# Editing a nanobody against a DUF4157 domain-containing protein

The target was a DUF4157 domain-containing protein from Bacteroidota.

Target sequence: MIIVCQKPLKKLKINGIALFPFIFVRKPEDKENNVLINHEKIHLRQQLELLIIFFYIFYVIEYYYHFFRLKNAYLAYRSISFEKEAYAMEDDINYLKNRKLWNFRKYLSDKMS

Starting nanobody, numbered sequentially along the chain: QVQLVESGGGLVQAGGSLRLSCAASGFPSSNYDMAWFRRAPGKEREFVAYIFGGVDFTEYTDSVKGRFTISRDHAKNTVSLQMNSLRPEDTAVYYCAKSYSPYTEEPAYWGQGTRVTVSA

Predicted structure:
Amino acid sequence: MIIVCQKPLKKLKINGIALFPFIFVRKPEDKENNVLINHEKIHLRQQLELLIIFFYIFYVIEYYYHFFRLKNAYLAYRSISFEKEAYAMEDDINYLKNRKLWNFRKYLSDKMS
Amino acid sequence: QVQLVESGGGLVQAGGSLRLSCAASGFPSSNYDMAWFRRAPGKEREFVAYIFGGVDFTEYTDSVKGRFTISRDHAKNTVSLQMNSLRPEDTAVYYCAKSYSPYTEEPAYWGQGTRVTVSA
Repeated sequence: MIIVCQKPLKKLKINGIALFPFIFVRKPEDKENNVLINHEKIHLRQQLELLIIFFYIFYVIEYYYHFFRLKNAYLAYRSISFEKEAYAMEDDINYLKNRKLWNFRKYLSDKMS
Repeated sequence: QVQLVESGGGLVQAGGSLRLSCAASGFPSSNYDMAWFRRAPGKEREFVAYIFGGVDFTEYTDSVKGRFTISRDHAKNTVSLQMNSLRPEDTAVYYCAKSYSPYTEEPAYWGQGTRVTVSA
């Protein structure tokens, strides 16, 4: 279910967020943004496969690990394995049909070569 | 279909400048992350520069900071790499890539590459 929450999301400076079982978007027209919606659907799958609560625990742990390492909030956010999976696959509308359980694990590595 | 086409490579003397360009087409969104990688002869590909989609934020490998500038032209759907103060060690094939993180080894899509040679 997709819910429009303009004021809260504007304050957070984000266009969408997934809180199982809901997707919240900033603007009514964002409901038709297939890339944004697919990105958030990937997060719903991550939340479900980790029984919701473990998703948030790992998310926070990864965020602060990267934040203290990189000293930059945006880079920390973009380094979280869940976010890397979502950004990597958001353009593929069929990704969730064939997604294997716990595929976020492929994105735990930060190698640059 | 997705296409990435690099251009602007060539031969340049050390201390010179060169501007690479990457034309992108076939993506569902125009607000995607783009990166430049390079492969020197006999070496593995290495990250050079990154520009995030949707925000004005860029990242560079340490060896090119202050010399290279990545930029995006939304109207032409192109990403450019301005390379100044070039050194012989910058000699490589430079690849444009659609990416999702500055720290990934495997971007989703690659161009064919453009060769840059920096002579002493």

The structures here were modelled, so every effect on binding is a prediction rather than a measurement.

## CDR3 and its neighbours

The first mutant carried Y103M, in CDR3. Tyr103 lay against the target's Leu70, Asp110 and Met112 and shared a backbone-to-backbone hydrogen bond with its Lys111. For Y103M, predicted binding was lower, so the starting sequence remained the working design. The mutant could not be placed reliably, but a flexible methionine may have been a poor substitute for the broad ring.

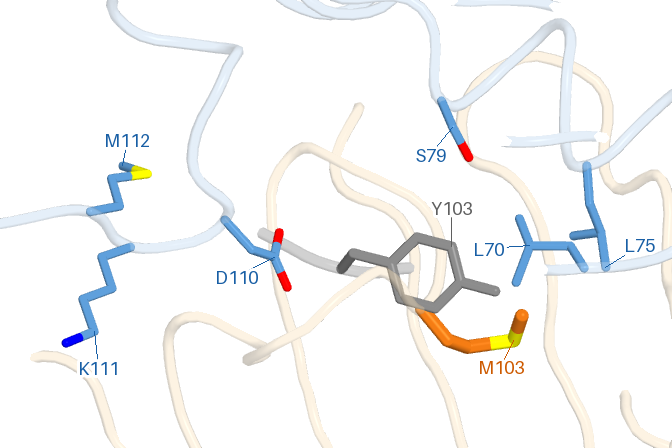
Y103M, with the old side chain gray, the new one orange, and target residues including Leu70, Asp110, Lys111 and Met112 blue. These views use one predicted model apiece and draw its polar contacts as dashes; the text counts only contacts that most of the models share.

Next came V55Y in CDR2 with K98M in CDR3. Val55 touched target Tyr74, and Lys98 formed a salt bridge with target Asp91. The pair decreased predicted affinity and was dropped. No dependable binding geometry emerged; the lost charge, the added bulk or both could have been responsible.

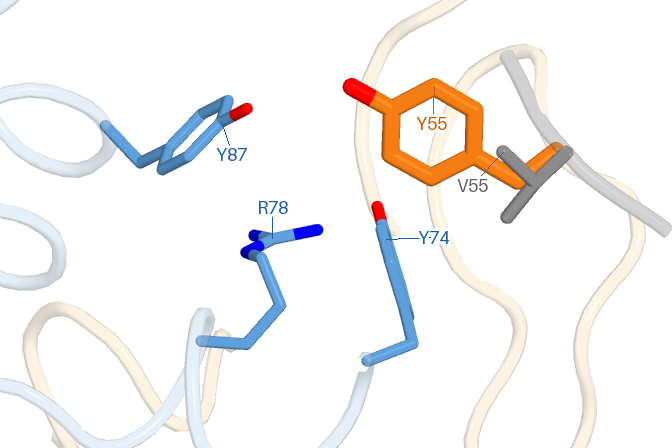
V55Y laid onto the earlier design's pose, near target Tyr74, Arg78 and Tyr87.

M34I was paired with E105Q. Met34, in CDR1, had no consistent target contact, while Glu105, in CDR3, rested on target Lys111. Introducing both increased predicted affinity, and this became the working design. Ile34 also stayed off the target, and Gln105 now met target Ser113. Removing a charge or adjusting the nanobody's internal packing might have helped, but the contacts did not settle which.

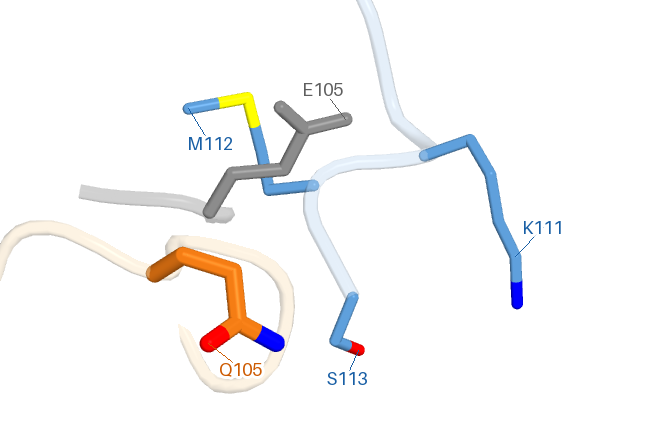
E105Q beside target Lys111, Met112 and Ser113.

Y100A shortened a CDR3 tyrosine that sat against the target's Lys84, Tyr87, Ala88 and Tyr107 and hydrogen-bonded through its backbone to target Arg78. The computed effect on binding was strongly negative, and the edit was discarded. The complex no longer modelled with confidence. Alanine keeps the same backbone groups, so the likelier cause was losing the large side chain's packing.

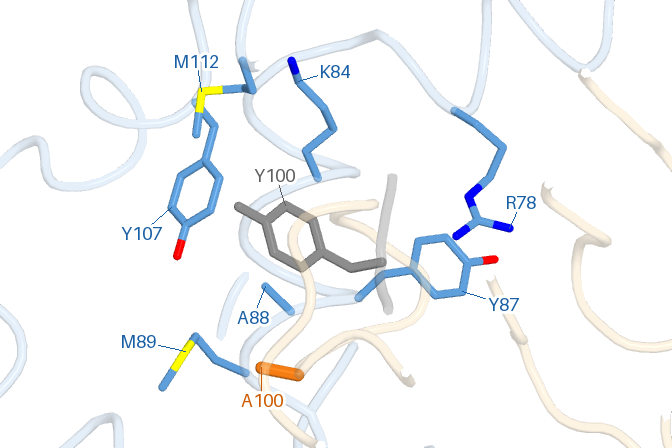
Y100A laid onto the earlier design's pose, with target residues including Arg78, Lys84, Tyr87, Ala88 and Tyr107.

## CDR2 and the target helix around Leu75

E59L replaced a CDR2 glutamate lying against target Leu75. With it applied, binding was predicted to be enhanced, and Leu59 joined the working design. The leucine touched the same partner. Presumably a hydrocarbon side chain suited that nonpolar neighbour better than a carboxylate, which is costly to shield from water.

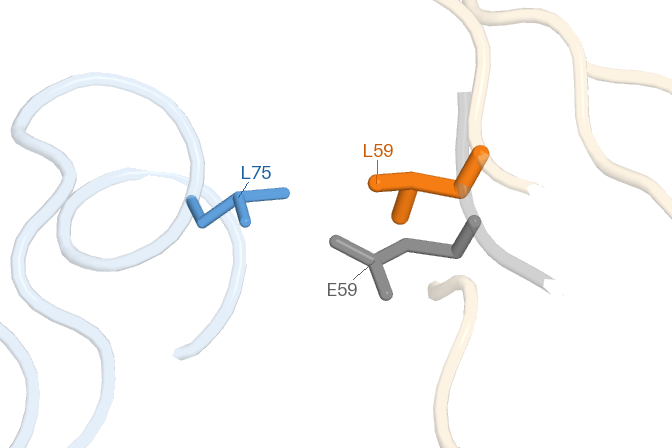
E59L beside target Leu75.

F57L came with P107G. Phe57, in CDR2, at this stage touched target Tyr74 and Leu75, whereas Pro107, in CDR3, had no regular partner. For this pair, predicted binding was about steady, and neither edit was kept. Leu57 retained both contacts and Gly107 gained none. Another hydrophobic residue therefore seemed tolerable at 57, although the two edits could have offset each other.

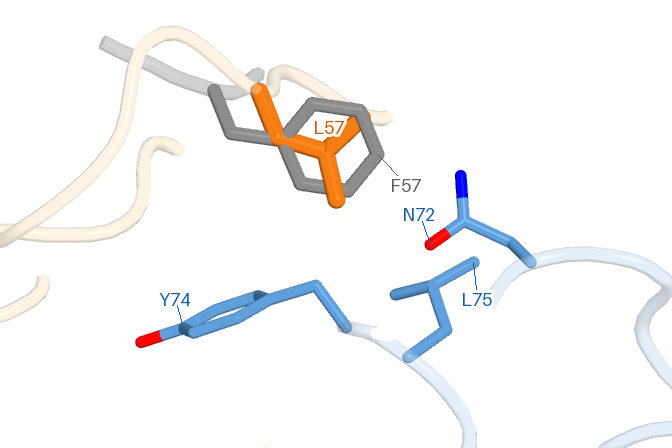
F57L with target Asn72, Tyr74 and Leu75.

F57K put a lysine in place of the same ring on target Tyr74 and Leu75. This change sharply decreased predicted affinity, so Phe57 stayed. Lys57 still reached Tyr74 but lost Leu75, suggesting that a charged tip fitted poorly on a patch that phenylalanine and leucine could both cover.

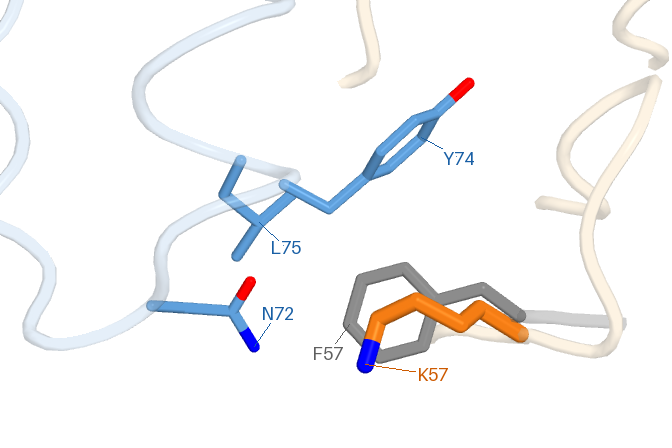
F57K with target Asn72, Tyr74 and Leu75.

F52Y added a hydroxyl to the CDR2 ring that nestled against the target's Tyr74, Leu75 and Arg78. Introducing it greatly decreased modelled affinity, and it was set aside. Tyr52 kept those neighbours, but in CDR1 Pro28 lost target Asp91 and Ser29 lost target Val35. Making room for the hydroxyl may have shifted the nanobody.

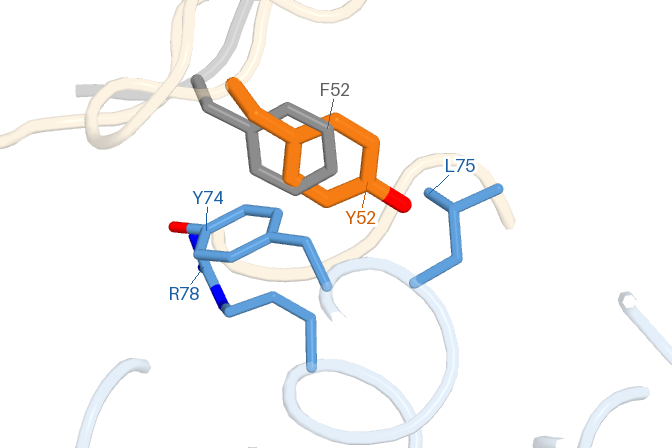
F52Y against target Tyr74, Leu75 and Arg78.

## CDR3 and the target helix around Ala88

Y100M returned to the tyrosine lodged against target Lys84, Tyr87, Ala88 and Tyr107. Its predicted effect on binding was strongly negative, and Tyr100 was retained. There was no reliable pose to inspect. Since methionine fared poorly as alanine had, hydrophobic length alone probably could not replace the tyrosine ring.

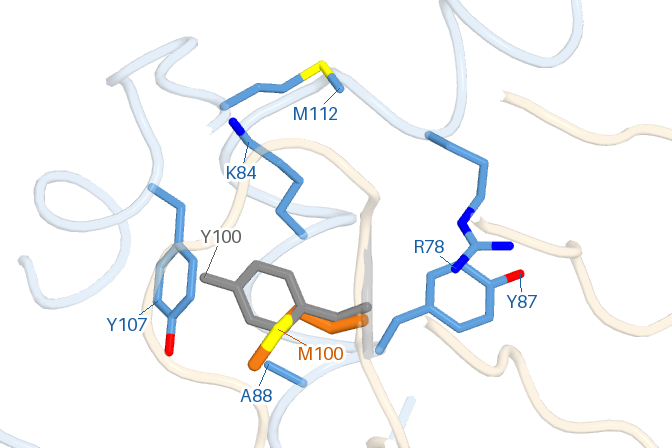
Y100M among target residues including Lys84, Tyr87, Ala88 and Tyr107.

A108L enlarged a CDR3 alanine that made no persistent contact with the target. With this edit, predicted binding was greatly enhanced, and the working design took on Leu108. The leucine reached target Ala88, which the binder's Tyr100 also touched, so it plausibly extended an existing patch of nonpolar packing.

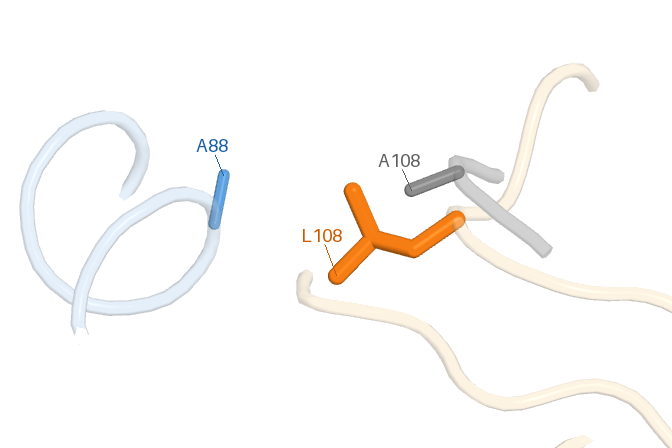
A108L beside target Ala88.

## Around the target's Arg78 and Asp91

P28S in CDR1 was combined with F52D in CDR2. Pro28 leaned on target Asp91, and Phe52 on target Tyr74, Leu75 and Arg78. For this mutant, computed binding was far lower, and both edits were dropped. Ser28 only grazed target Val35 and Asp91. Asp52 touched and hydrogen-bonded to Tyr74 and formed a salt bridge with Arg78, but let go of Leu75. The binder's Pro102 picked up Leu75 and Arg78, and its Tyr103 also reached Leu75. The new polar bonds apparently did not repay the lost packing, though either edit could have contributed.

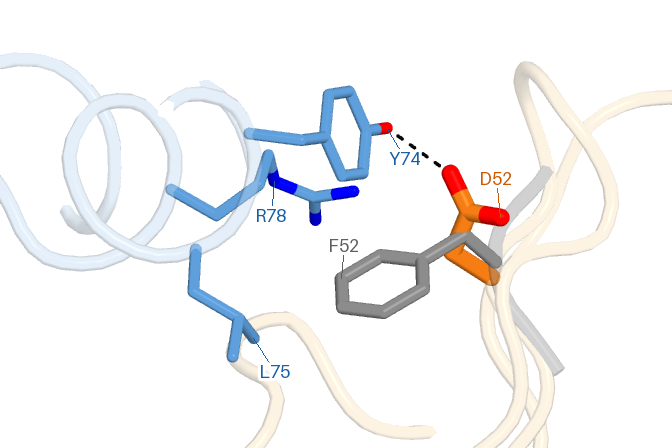
F52D against target Tyr74, Leu75 and Arg78.

K98Q neutralised the CDR3 lysine that paired with target Asp91. The change markedly decreased predicted affinity and was not kept. The model gave no trustworthy placement, but glutamine can hydrogen-bond without forming a salt bridge, so the charge itself probably mattered. That also fitted the earlier mutant containing K98M.

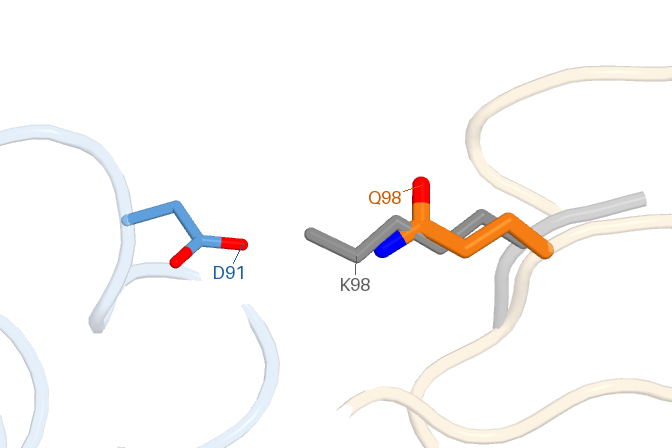
K98Q beside target Asp91.

D33S and Y103F were made together. Asp33, in CDR1, formed a salt bridge with target Arg78, and Tyr103 lay on target Leu70, Asp110 and Met112. Introducing them decreased predicted affinity, leaving the working design as it was. Ser33 scarcely reached Arg78, while Phe103 held Leu70 and Asp110 but lost Met112. Either loss could explain the result.

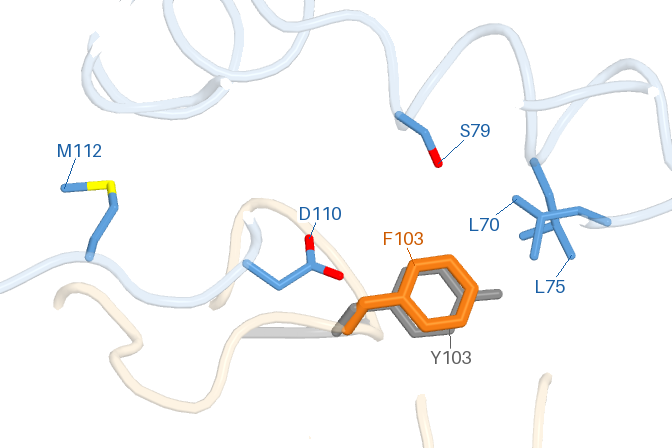
Y103F with target residues including Leu70, Asp110 and Met112.

F52L swapped the ring on target Tyr74, Leu75 and Arg78 for a smaller, branched side chain. The modelled effect on binding was strongly negative, so Phe52 remained. Leu52 kept Tyr74 and Arg78 but missed Leu75, and the binder's Phe57 lost Tyr74, although its Ser29 gained a hydrogen bond to target Asp91. The site seemed to need phenylalanine's shape as well as its hydrophobicity.

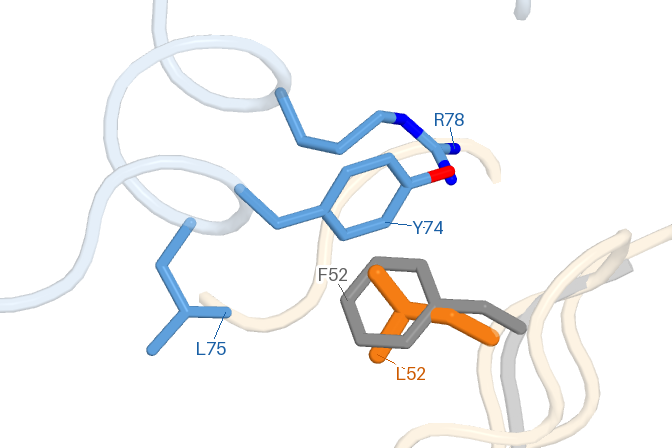
F52L against target Tyr74, Leu75 and Arg78.

F52Y then reappeared alongside the reversion Q105E. Phe52 had the same partners as before, and Gln105 by now only brushed target Ser113. With both applied, binding was expected to be reduced, and neither was adopted. Tyr52 kept the ring's contacts and Glu105 settled against Ser113, but the binder's Tyr103 lost target Leu70. Given how F52Y had fared alone, the hydroxyl was a reasonable suspect, though the restored charge could have contributed.

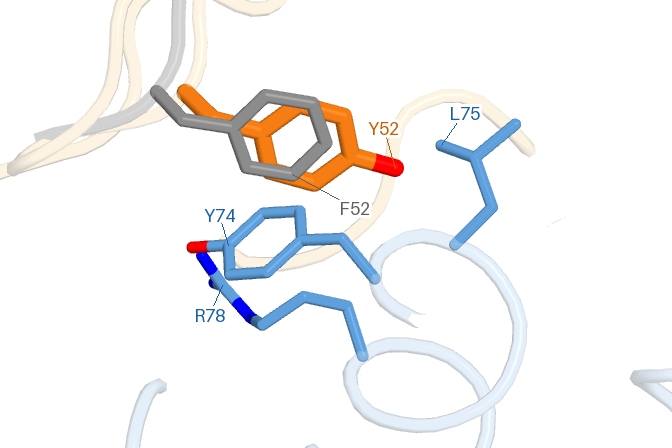
F52Y in the double mutant, with target Tyr74, Leu75 and Arg78.

## Across the binding loops and their edges

F57L was next combined with Y100R. Phe57 now touched target Asn72, Tyr74 and Leu75, and Tyr100 still occupied its site on target Lys84, Tyr87, Ala88 and Tyr107. For this pair, predicted binding was much lower, and the mutant was discarded. Neither new side chain could be positioned with confidence. Arg100 was the likelier cause, since Leu57 had appeared tolerable earlier and both other replacements of Tyr100 had been costly.

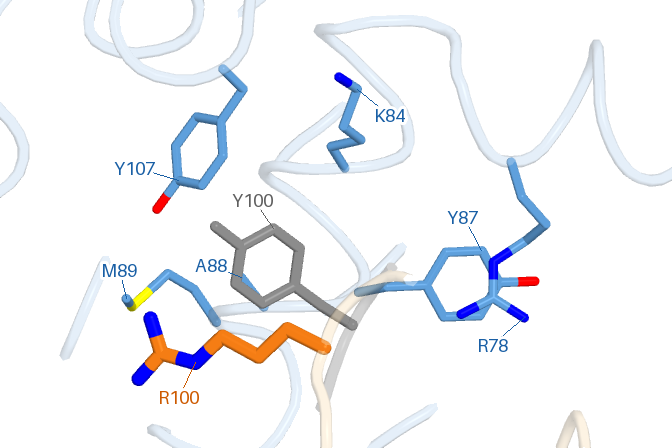
Y100R among target residues including Arg78, Lys84, Tyr87 and Tyr107.

D56G accompanied L108Y. Asp56, in CDR2, had no stable target contact, and Leu108 rested on target Ala88. Together the changes steeply decreased predicted affinity, and both were dropped. Gly56 remained unengaged, Tyr108 touched Ala88 and hydrogen-bonded to its backbone, and the binder's Phe57 lost target Asn72. Glycine may have loosened CDR2, or tyrosine may have been too bulky at 108; this mutant could not separate the two.

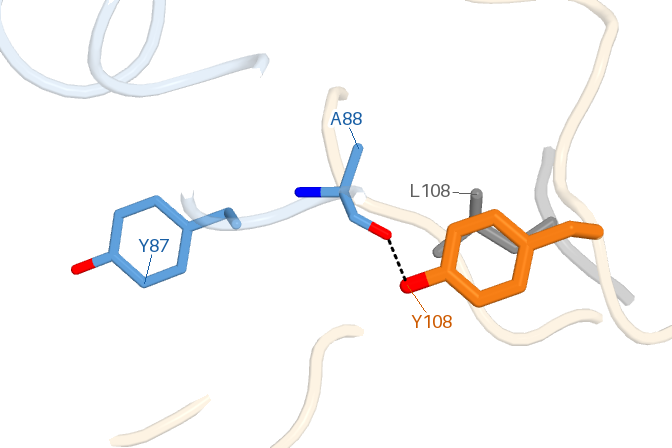
L108Y beside target Tyr87 and Ala88.

T104Y enlarged a CDR3 threonine that had no consistent partner on the target. Introducing it decreased computed affinity, so Thr104 stayed. Tyr104 merely skimmed target Asp110, Lys111 and Met112, while the binder's Gln105 gained a hydrogen bond to the backbone of target Ser109. These contacts did not explain the decline.

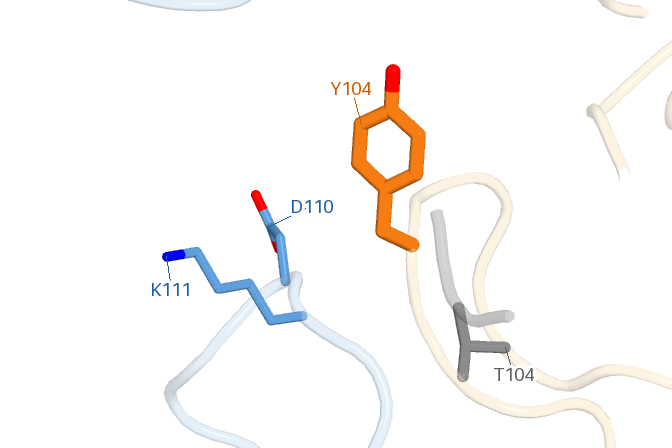
T104Y near target Asp110 and Lys111.

P28T replaced the CDR1 proline lying against target Asp91. Its predicted effect on binding was roughly neutral, and the working design kept Pro28. Thr28 hydrogen-bonded to Asp91, perhaps gaining little because both groups could otherwise bond to water.

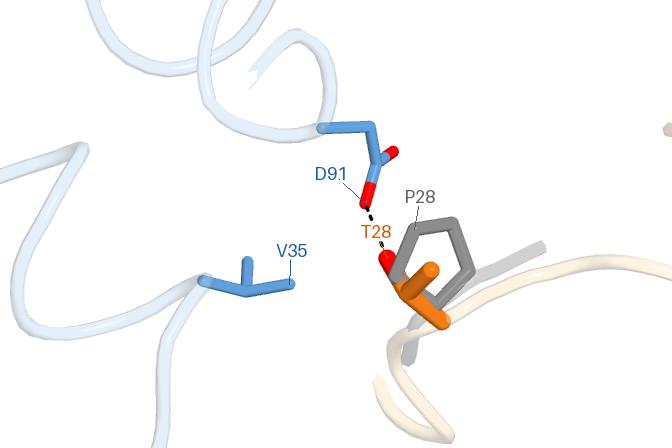
P28T near target Val35 and Asp91.

## The interface as a whole

The best design carried M34I, E59L, E105Q and A108L. It was predicted to bind far better than the starting nanobody, and its interface was modelled with confidence.

Final sequence: QVQLVESGGGLVQAGGSLRLSCAASGFPSSNYDIAWFRRAPGKEREFVAYIFGGVDFTLYTDSVKGRFTISRDHAKNTVSLQMNSLRPEDTAVYYCAKSYSPYTQEPLYWGQGTRVTVSA

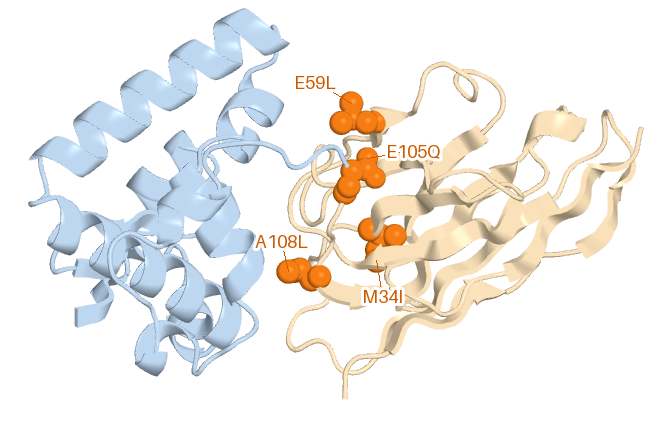
The whole final complex, with the target pale blue, the binder pale orange and the side chains that differ from the start as orange spheres.

The predictions favored a binder that covered two helical patches of the target with closely fitting aromatic and nonpolar side chains. Over target Tyr74 and Leu75, they preferred phenylalanine specifically at binder position 52, a hydrophobic residue at 57 and leucine over glutamate at 59, with Val55 alongside. Around target Ala88, they called for tyrosine at binder position 100 and leucine at 108. The binder's Tyr103, against target Leu70, Asp110 and Met112, also appeared worth keeping.

Charge was favored where it had an opposite partner: binder Lys98 with target Asp91 and, less certainly, binder Asp33 with target Arg78. The binder's Ile34 and Gln105 were favored as a pair, with neither tested alone.

The predictions argued against replacing the binder's Tyr100 or Phe52, even with a close relative in the latter case, and against neutralising Lys98, putting lysine at 57 or adding tyrosine at 104. An extra hydrogen bond was not enough to recommend a mutant, and the gains traceable to single edits both came from placing leucine against a nonpolar target residue.